The binder covers a surface of the SKP1-like protein from Oryza where short strands lie beside helices and their connecting loops. The strands expose hydrophobic side chains, backbone groups and lysines, while a neighboring helix carries several acidic residues. The binder is an antibody Fv with a heavy chain (HC) and a light chain (LC). All structures here are computed, and every verdict on binding is a prediction from a modelled interface, not a measurement.

Target: MEGEDAVVPEAVAADAEKAEEKESGSRMITLKSNEGKAFVVTEASARQSTTIGHMIDDDCTREAVPLPNVDSKTLEKVIEYFDEHANNKADTDDEKAALDKFDKDFIGELDGDKTFLFHVTMAANYLHAQGLLDLTTQCIADTIKGKTPEEIRTAFNIAYDLTEEDQEEIKEEDAWAF

Starting design: VH: QVQLQESGPGLVKPSETLSLTCTVSGFSLRRNLWHWVRQAPGKGLEWLGVIAYRGDTIYNTPFTSRLTISVDTSKNQFSLKLSSVTAADTAVYYCARAKLLPLDHWGQGTLVTVSS VL: EIVLTQSPDFQSVTPKEKVTITCRASQSVDFNIHWYQQKPDQSPKLLIKHADELMSGIPSRFSGSGSGTDFTLTINSLEAEDAATYYCQQTVEFPLTFGQGTKLEIK

Numbering is sequential along each chain. Binder residues are marked HC or LC, and unmarked residues belong to the target. Each trial is made on, and compared with, the best design so far, called the parent.

## Trial 1: LC N32→K

LC N32, in CDR-L1, hydrogen-bonds to the backbone of G36 and A38 and rests against A38. With lysine here, the design scores below the parent. The variant cannot be placed reliably on the target. Probably the long lysine cannot replace a short amide that pairs with the strand backbone.

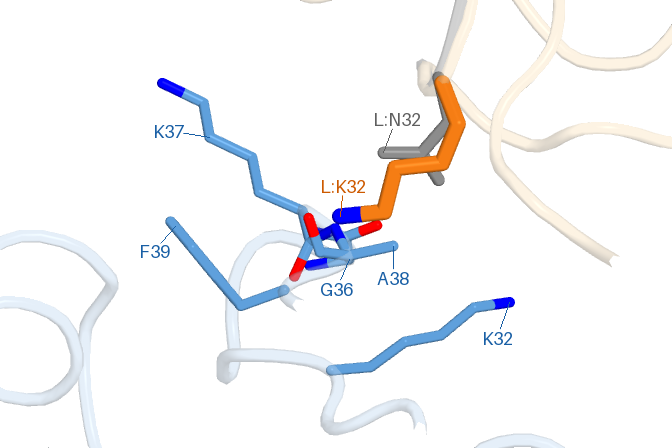
LC N32→K laid onto the parent's pose near target K32 and G36 to F39, with the old side chain gray, the new one orange and the target's residues blue. In every panel, a dashed line is a polar contact in that particular model; a bond that most other predictions lack is treated as absent in the text.

## Trial 2: HC L33→A

Alanine replaces a CDR-H1 leucine that lies against V40. The substitution is computed to be unfavorable and is dropped. The model settles on no dependable pose, but alanine is plausibly too short to cover this hydrophobic spot.

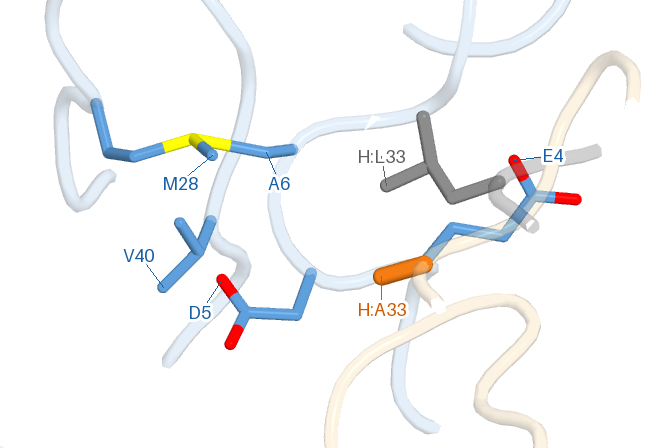
HC L33→A, with target M28 and V40.

## Trial 3: HC R54→G

HC R54, in CDR-H2, touches A44 and hydrogen-bonds to the backbone of A86. Glycine leaves the prediction about level, so the parent stays. The position loses its steady contacts and the binder shifts, which suggests that the arginine's contacts are dispensable.

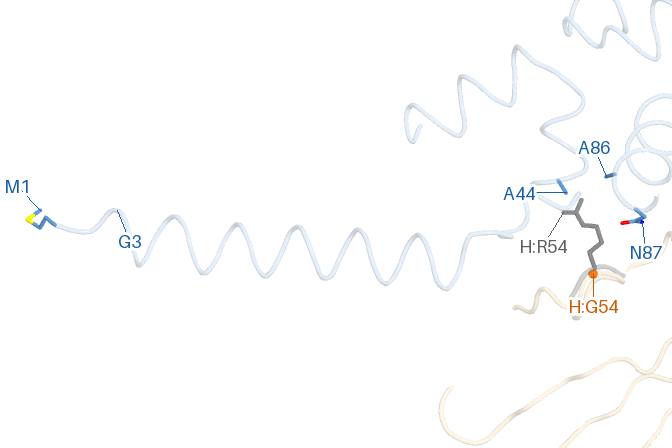
HC R54→G, with target A44, A86 and N87.

## Trial 4: HC D56→A

HC D56, also in CDR-H2, only grazes R27, M28 and T42. The alanine variant comes out behind in the prediction. Its pose is too uncertain to read, though alanine may remove a polar group while offering little packing in return.

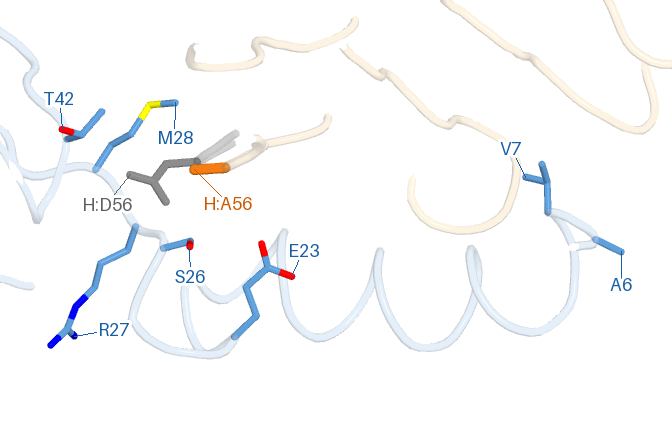
HC D56→A, with target S26, R27, M28 and T42.

## Trial 5: LC F31→L

Leucine replaces a CDR-L1 phenylalanine that has marginal contact with E35. The modelled interaction gets much stronger, and this design becomes the parent. LC L31 lies against K37, and nearby LC D30 gains contact with G36. Leucine seems to fit the hydrocarbon stem of the lysine better than the rigid ring does.

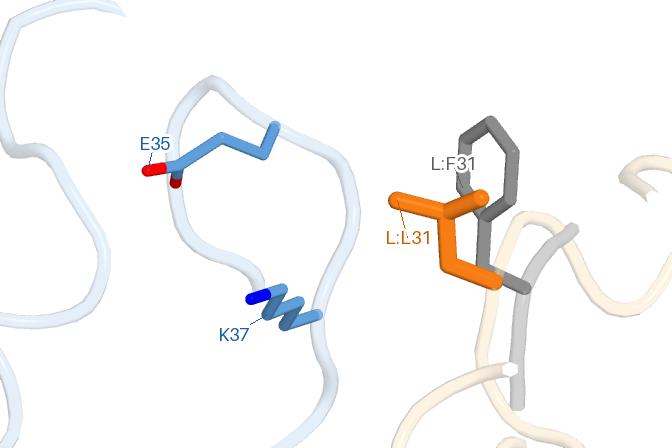
LC F31→L, with target E35 and K37.

## Trial 6: HC R54→Y

In this parent, HC R54 bonds to the A86 backbone, touches N87 and sits near the like charge of K89. Tyrosine scores below arginine and is not kept. The ring meets T42, the binder moves, and HC R30 loses its packing with N87. Since removing the side chain is tolerated, the likely cost lies in accommodating the ring.

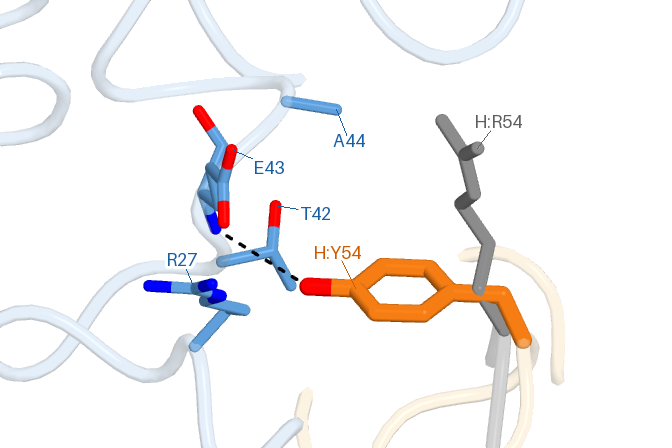
HC R54→Y, with the parent laid onto the new pose beside target R27, T42, E43 and A44.

## Trial 7: LC L31→T

Threonine takes the place of the leucine lying against K37. The modelled interaction gets weaker, so leucine stays. LC T31 hardly reaches K37, and LC D30 no longer rests on G36. A shorter, more polar side chain apparently gives up what leucine brings.

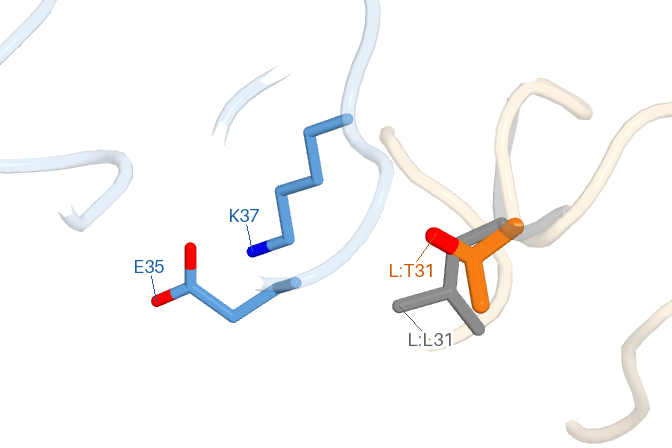
LC L31→T, with target E35 and K37.

## Trial 8: HC L33→I + HC D56→T

HC L33 now contacts both M28 and V40, while HC D56 sits against S26. The pair comes out far behind in the prediction and is discarded. HC T56 bonds to the S26 backbone and touches S26, R27 and M28, but HC I33 keeps only V40, and LC D30 loses G36. Isoleucine's earlier branching may spoil the fit by more than threonine adds, although neither substitution is tested alone.

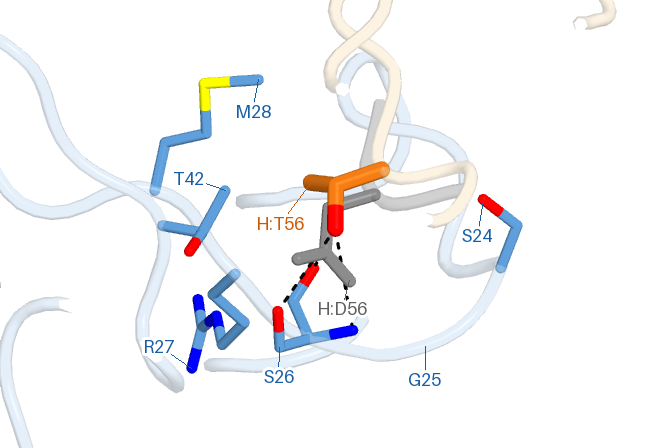
HC D56→T, with target S26, R27, M28 and T42.

## Trial 9: HC D56→V + LC V92→L

HC D56 touches S26, and LC V92, in CDR-L3, brushes T30, K32 and A38. Together the substitutions are computed to be favorable, and both pass into the parent. HC V56 packs against R27 and M28, while LC L92 remains as peripheral as the valine it replaces. Nonpolar packing near M28 is a plausible reason, but the credit cannot be divided.

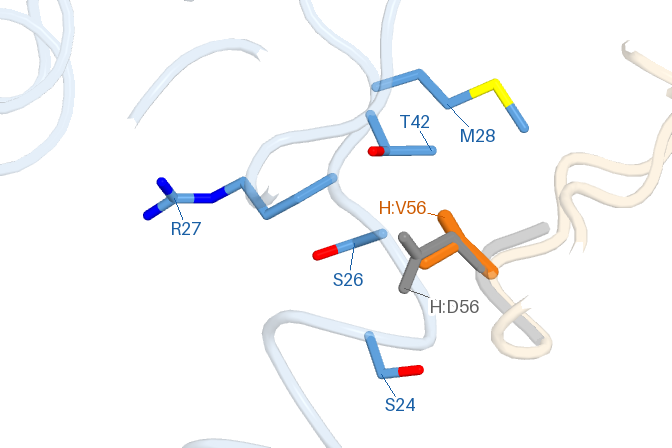
HC D56→V, with target S26, R27, M28 and T42.

## Trial 10: HC L33→V + LC L31→H

Two leucines change: HC L33, which spans M28 and V40, and LC L31, on K37. This variant scores far below the parent. HC V33 only skims M28, and LC H31 trades K37 for a hydrogen bond to the E35 backbone. One polar bond probably cannot repay lost packing at two sites, though each site's share is unknown.

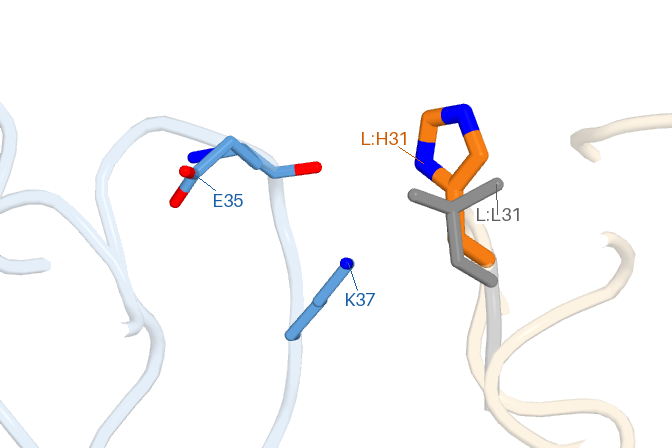
LC L31→H, with target E35 and K37.

## Trial 11: HC G55→Y

HC G55, in CDR-H2, has no lasting contact with the target. With tyrosine, the modelled interaction gets weaker, and glycine is retained. The ring finds no steady partner either. The binder shifts, HC R30 loses a salt bridge with E84, and both HC R30 and HC R54 lose packing with N87. The loop may need glycine's small size or backbone freedom.

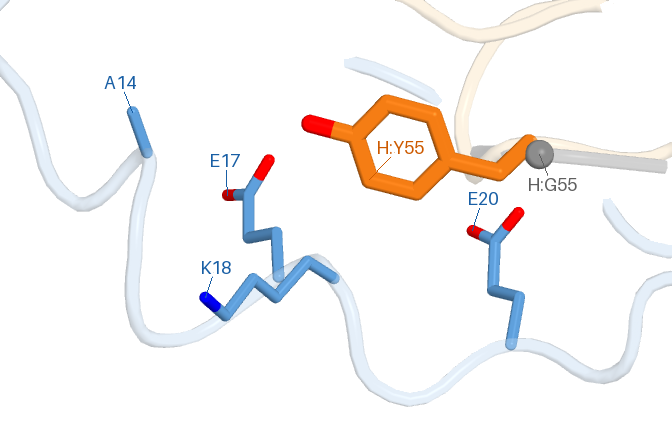
HC G55→Y, with the parent laid onto the new pose near target A14, E17, K18 and E20.

## Trial 12: HC A52→N + HC L100→K

HC A52, in CDR-H2, lightly touches M28 and T42, and HC L100, in CDR-H3, nestles among F39, E76 and I79. The combination is computed to be strongly unfavorable and is dropped. HC N52 reaches M28, while HC K100 keeps F39 but exchanges E76 and I79 for a salt bridge with D83. The binder moves, rearranging its contacts around N87. Putting a charge in a largely hydrophobic patch may be costly, but the asparagine could also contribute.

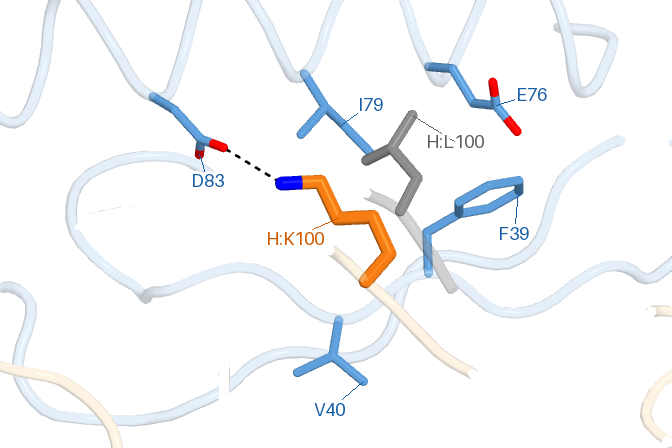
HC L100→K, with target F39, V40, E76, I79 and D83.

## Trial 13: LC H50→Y

LC H50, in CDR-L2, leans on K37 and F39. Tyrosine scores about the same, and the parent is unchanged. LC Y50 keeps K37 and bonds to the A38 backbone. Elsewhere, HC V56 gains T42 and HC L101 gains A38, while HC L100 loses I79, so gains and losses may cancel.

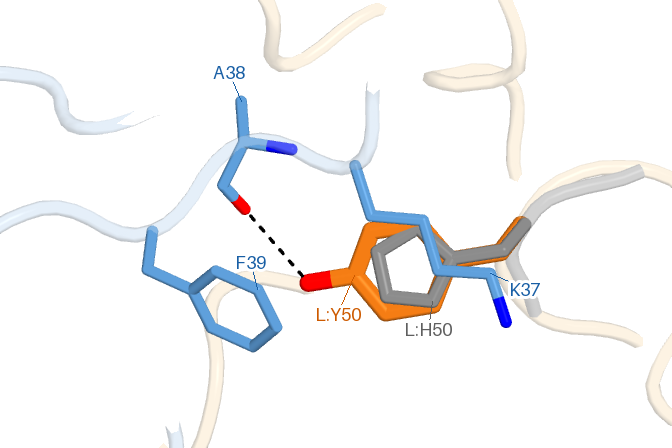
LC H50→Y, with target K37, A38 and F39.

## Trial 14: LC L96→H

LC L96, in CDR-L3, makes no consistent target contact. The histidine variant comes out ahead in the prediction and becomes the parent. LC H96 itself just brushes V40, but LC F94 gains contact with M28. The benefit may be indirect, through the positioning of that ring.

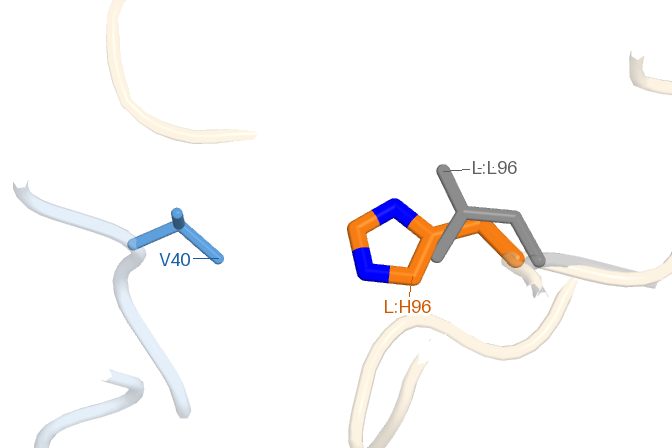
LC L96→H, with target V40.

## Trial 15: HC R31→K

HC R31, in CDR-H1, forms a salt bridge with E84. Lysine makes little difference to the prediction, so arginine stays. HC K31 scarcely reaches E84, which suggests that a positive charge near the acidic helix may be enough.

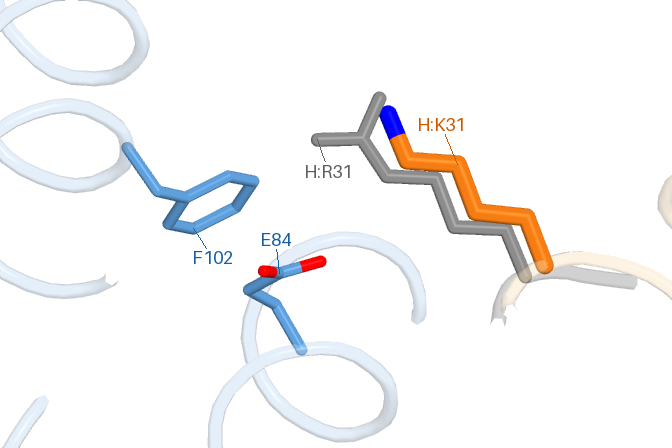
HC R31→K, with target E84 and F102.

## Trial 16: HC R54→V

HC R54 here bonds to the backbone of A86 and N87 and rests against N87. Valine is computed to be roughly neutral and is not adopted. It makes only glancing contact with T42 and N87. As with glycine, losing the arginine's bonds seems to cost little.

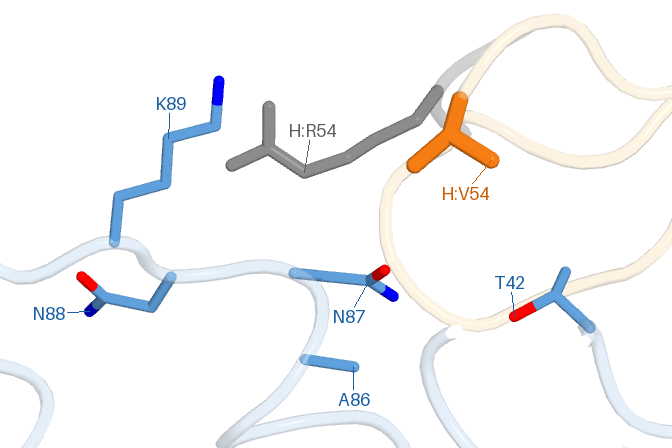
HC R54→V, with target T42 and A86 to K89.

## Trial 17: HC I58→N

Asparagine replaces a CDR-H2 isoleucine that packs against M28. The variant scores above the parent and takes its place. HC N58 has only faint contact with M28, so the contacts do not explain the gain.

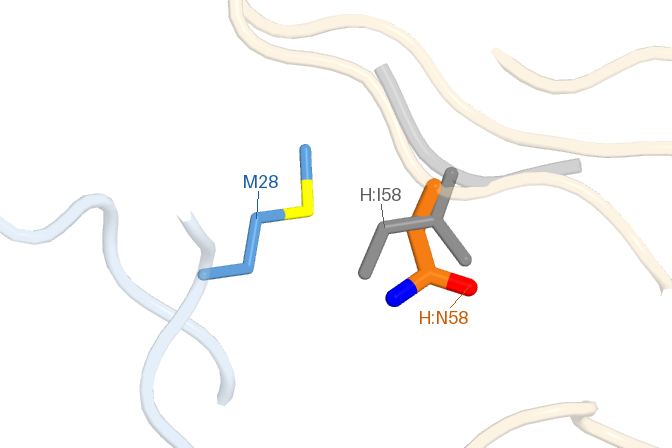
HC I58→N, with target M28.

## The best design and its interface

The overall best design carries HC D56→V + HC I58→N + LC F31→L + LC V92→L + LC L96→H. It comes out far ahead of the start in the prediction, and its interface is modelled with confidence.

Final design: VH: QVQLQESGPGLVKPSETLSLTCTVSGFSLRRNLWHWVRQAPGKGLEWLGVIAYRGVTNYNTPFTSRLTISVDTSKNQFSLKLSSVTAADTAVYYCARAKLLPLDHWGQGTLVTVSS VL: EIVLTQSPDFQSVTPKEKVTITCRASQSVDLNIHWYQQKPDQSPKLLIKHADELMSGIPSRFSGSGSGTDFTLTINSLEAEDAATYYCQQTLEFPHTFGQGTKLEIK

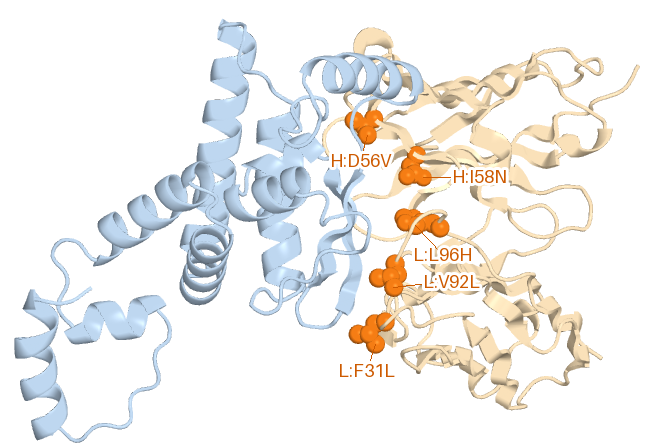
The whole final complex, with the target pale blue, the binder pale orange and the side chains that differ from the start as orange spheres.

Along the target strand from G36 to F39, the predictions favor asparagine at LC 32 for backbone hydrogen bonds, leucine at LC 31 against K37, and a histidine or tyrosine ring at LC 50. Acidic LC D30 and LC E53 pair with target K32 and K37, though neither is varied.

Around M28 and V40, they favor well-fitted nonpolar side chains: leucine at HC 33, the ring of LC F94 with histidine nearby at LC 96, and valine at HC 56, tested only alongside leucine at LC 92. More hydrophobic contact is not always preferred, since asparagine outranks isoleucine at HC 58. On the helix, the favored design holds leucine at HC 100 against E76 and I79, and positive charges at HC 30 and HC 31 near E80 and E84.

The predictions argue against shortening HC L33, placing lysine at LC 32, using phenylalanine or threonine at LC 31, and putting tyrosine at HC 55 or at the otherwise tolerant HC 54. Designs that gain a hydrogen bond or salt bridge while giving up leucine packing at HC 33, HC 100 or LC 31 fare especially poorly in the prediction, although each of them carries two substitutions.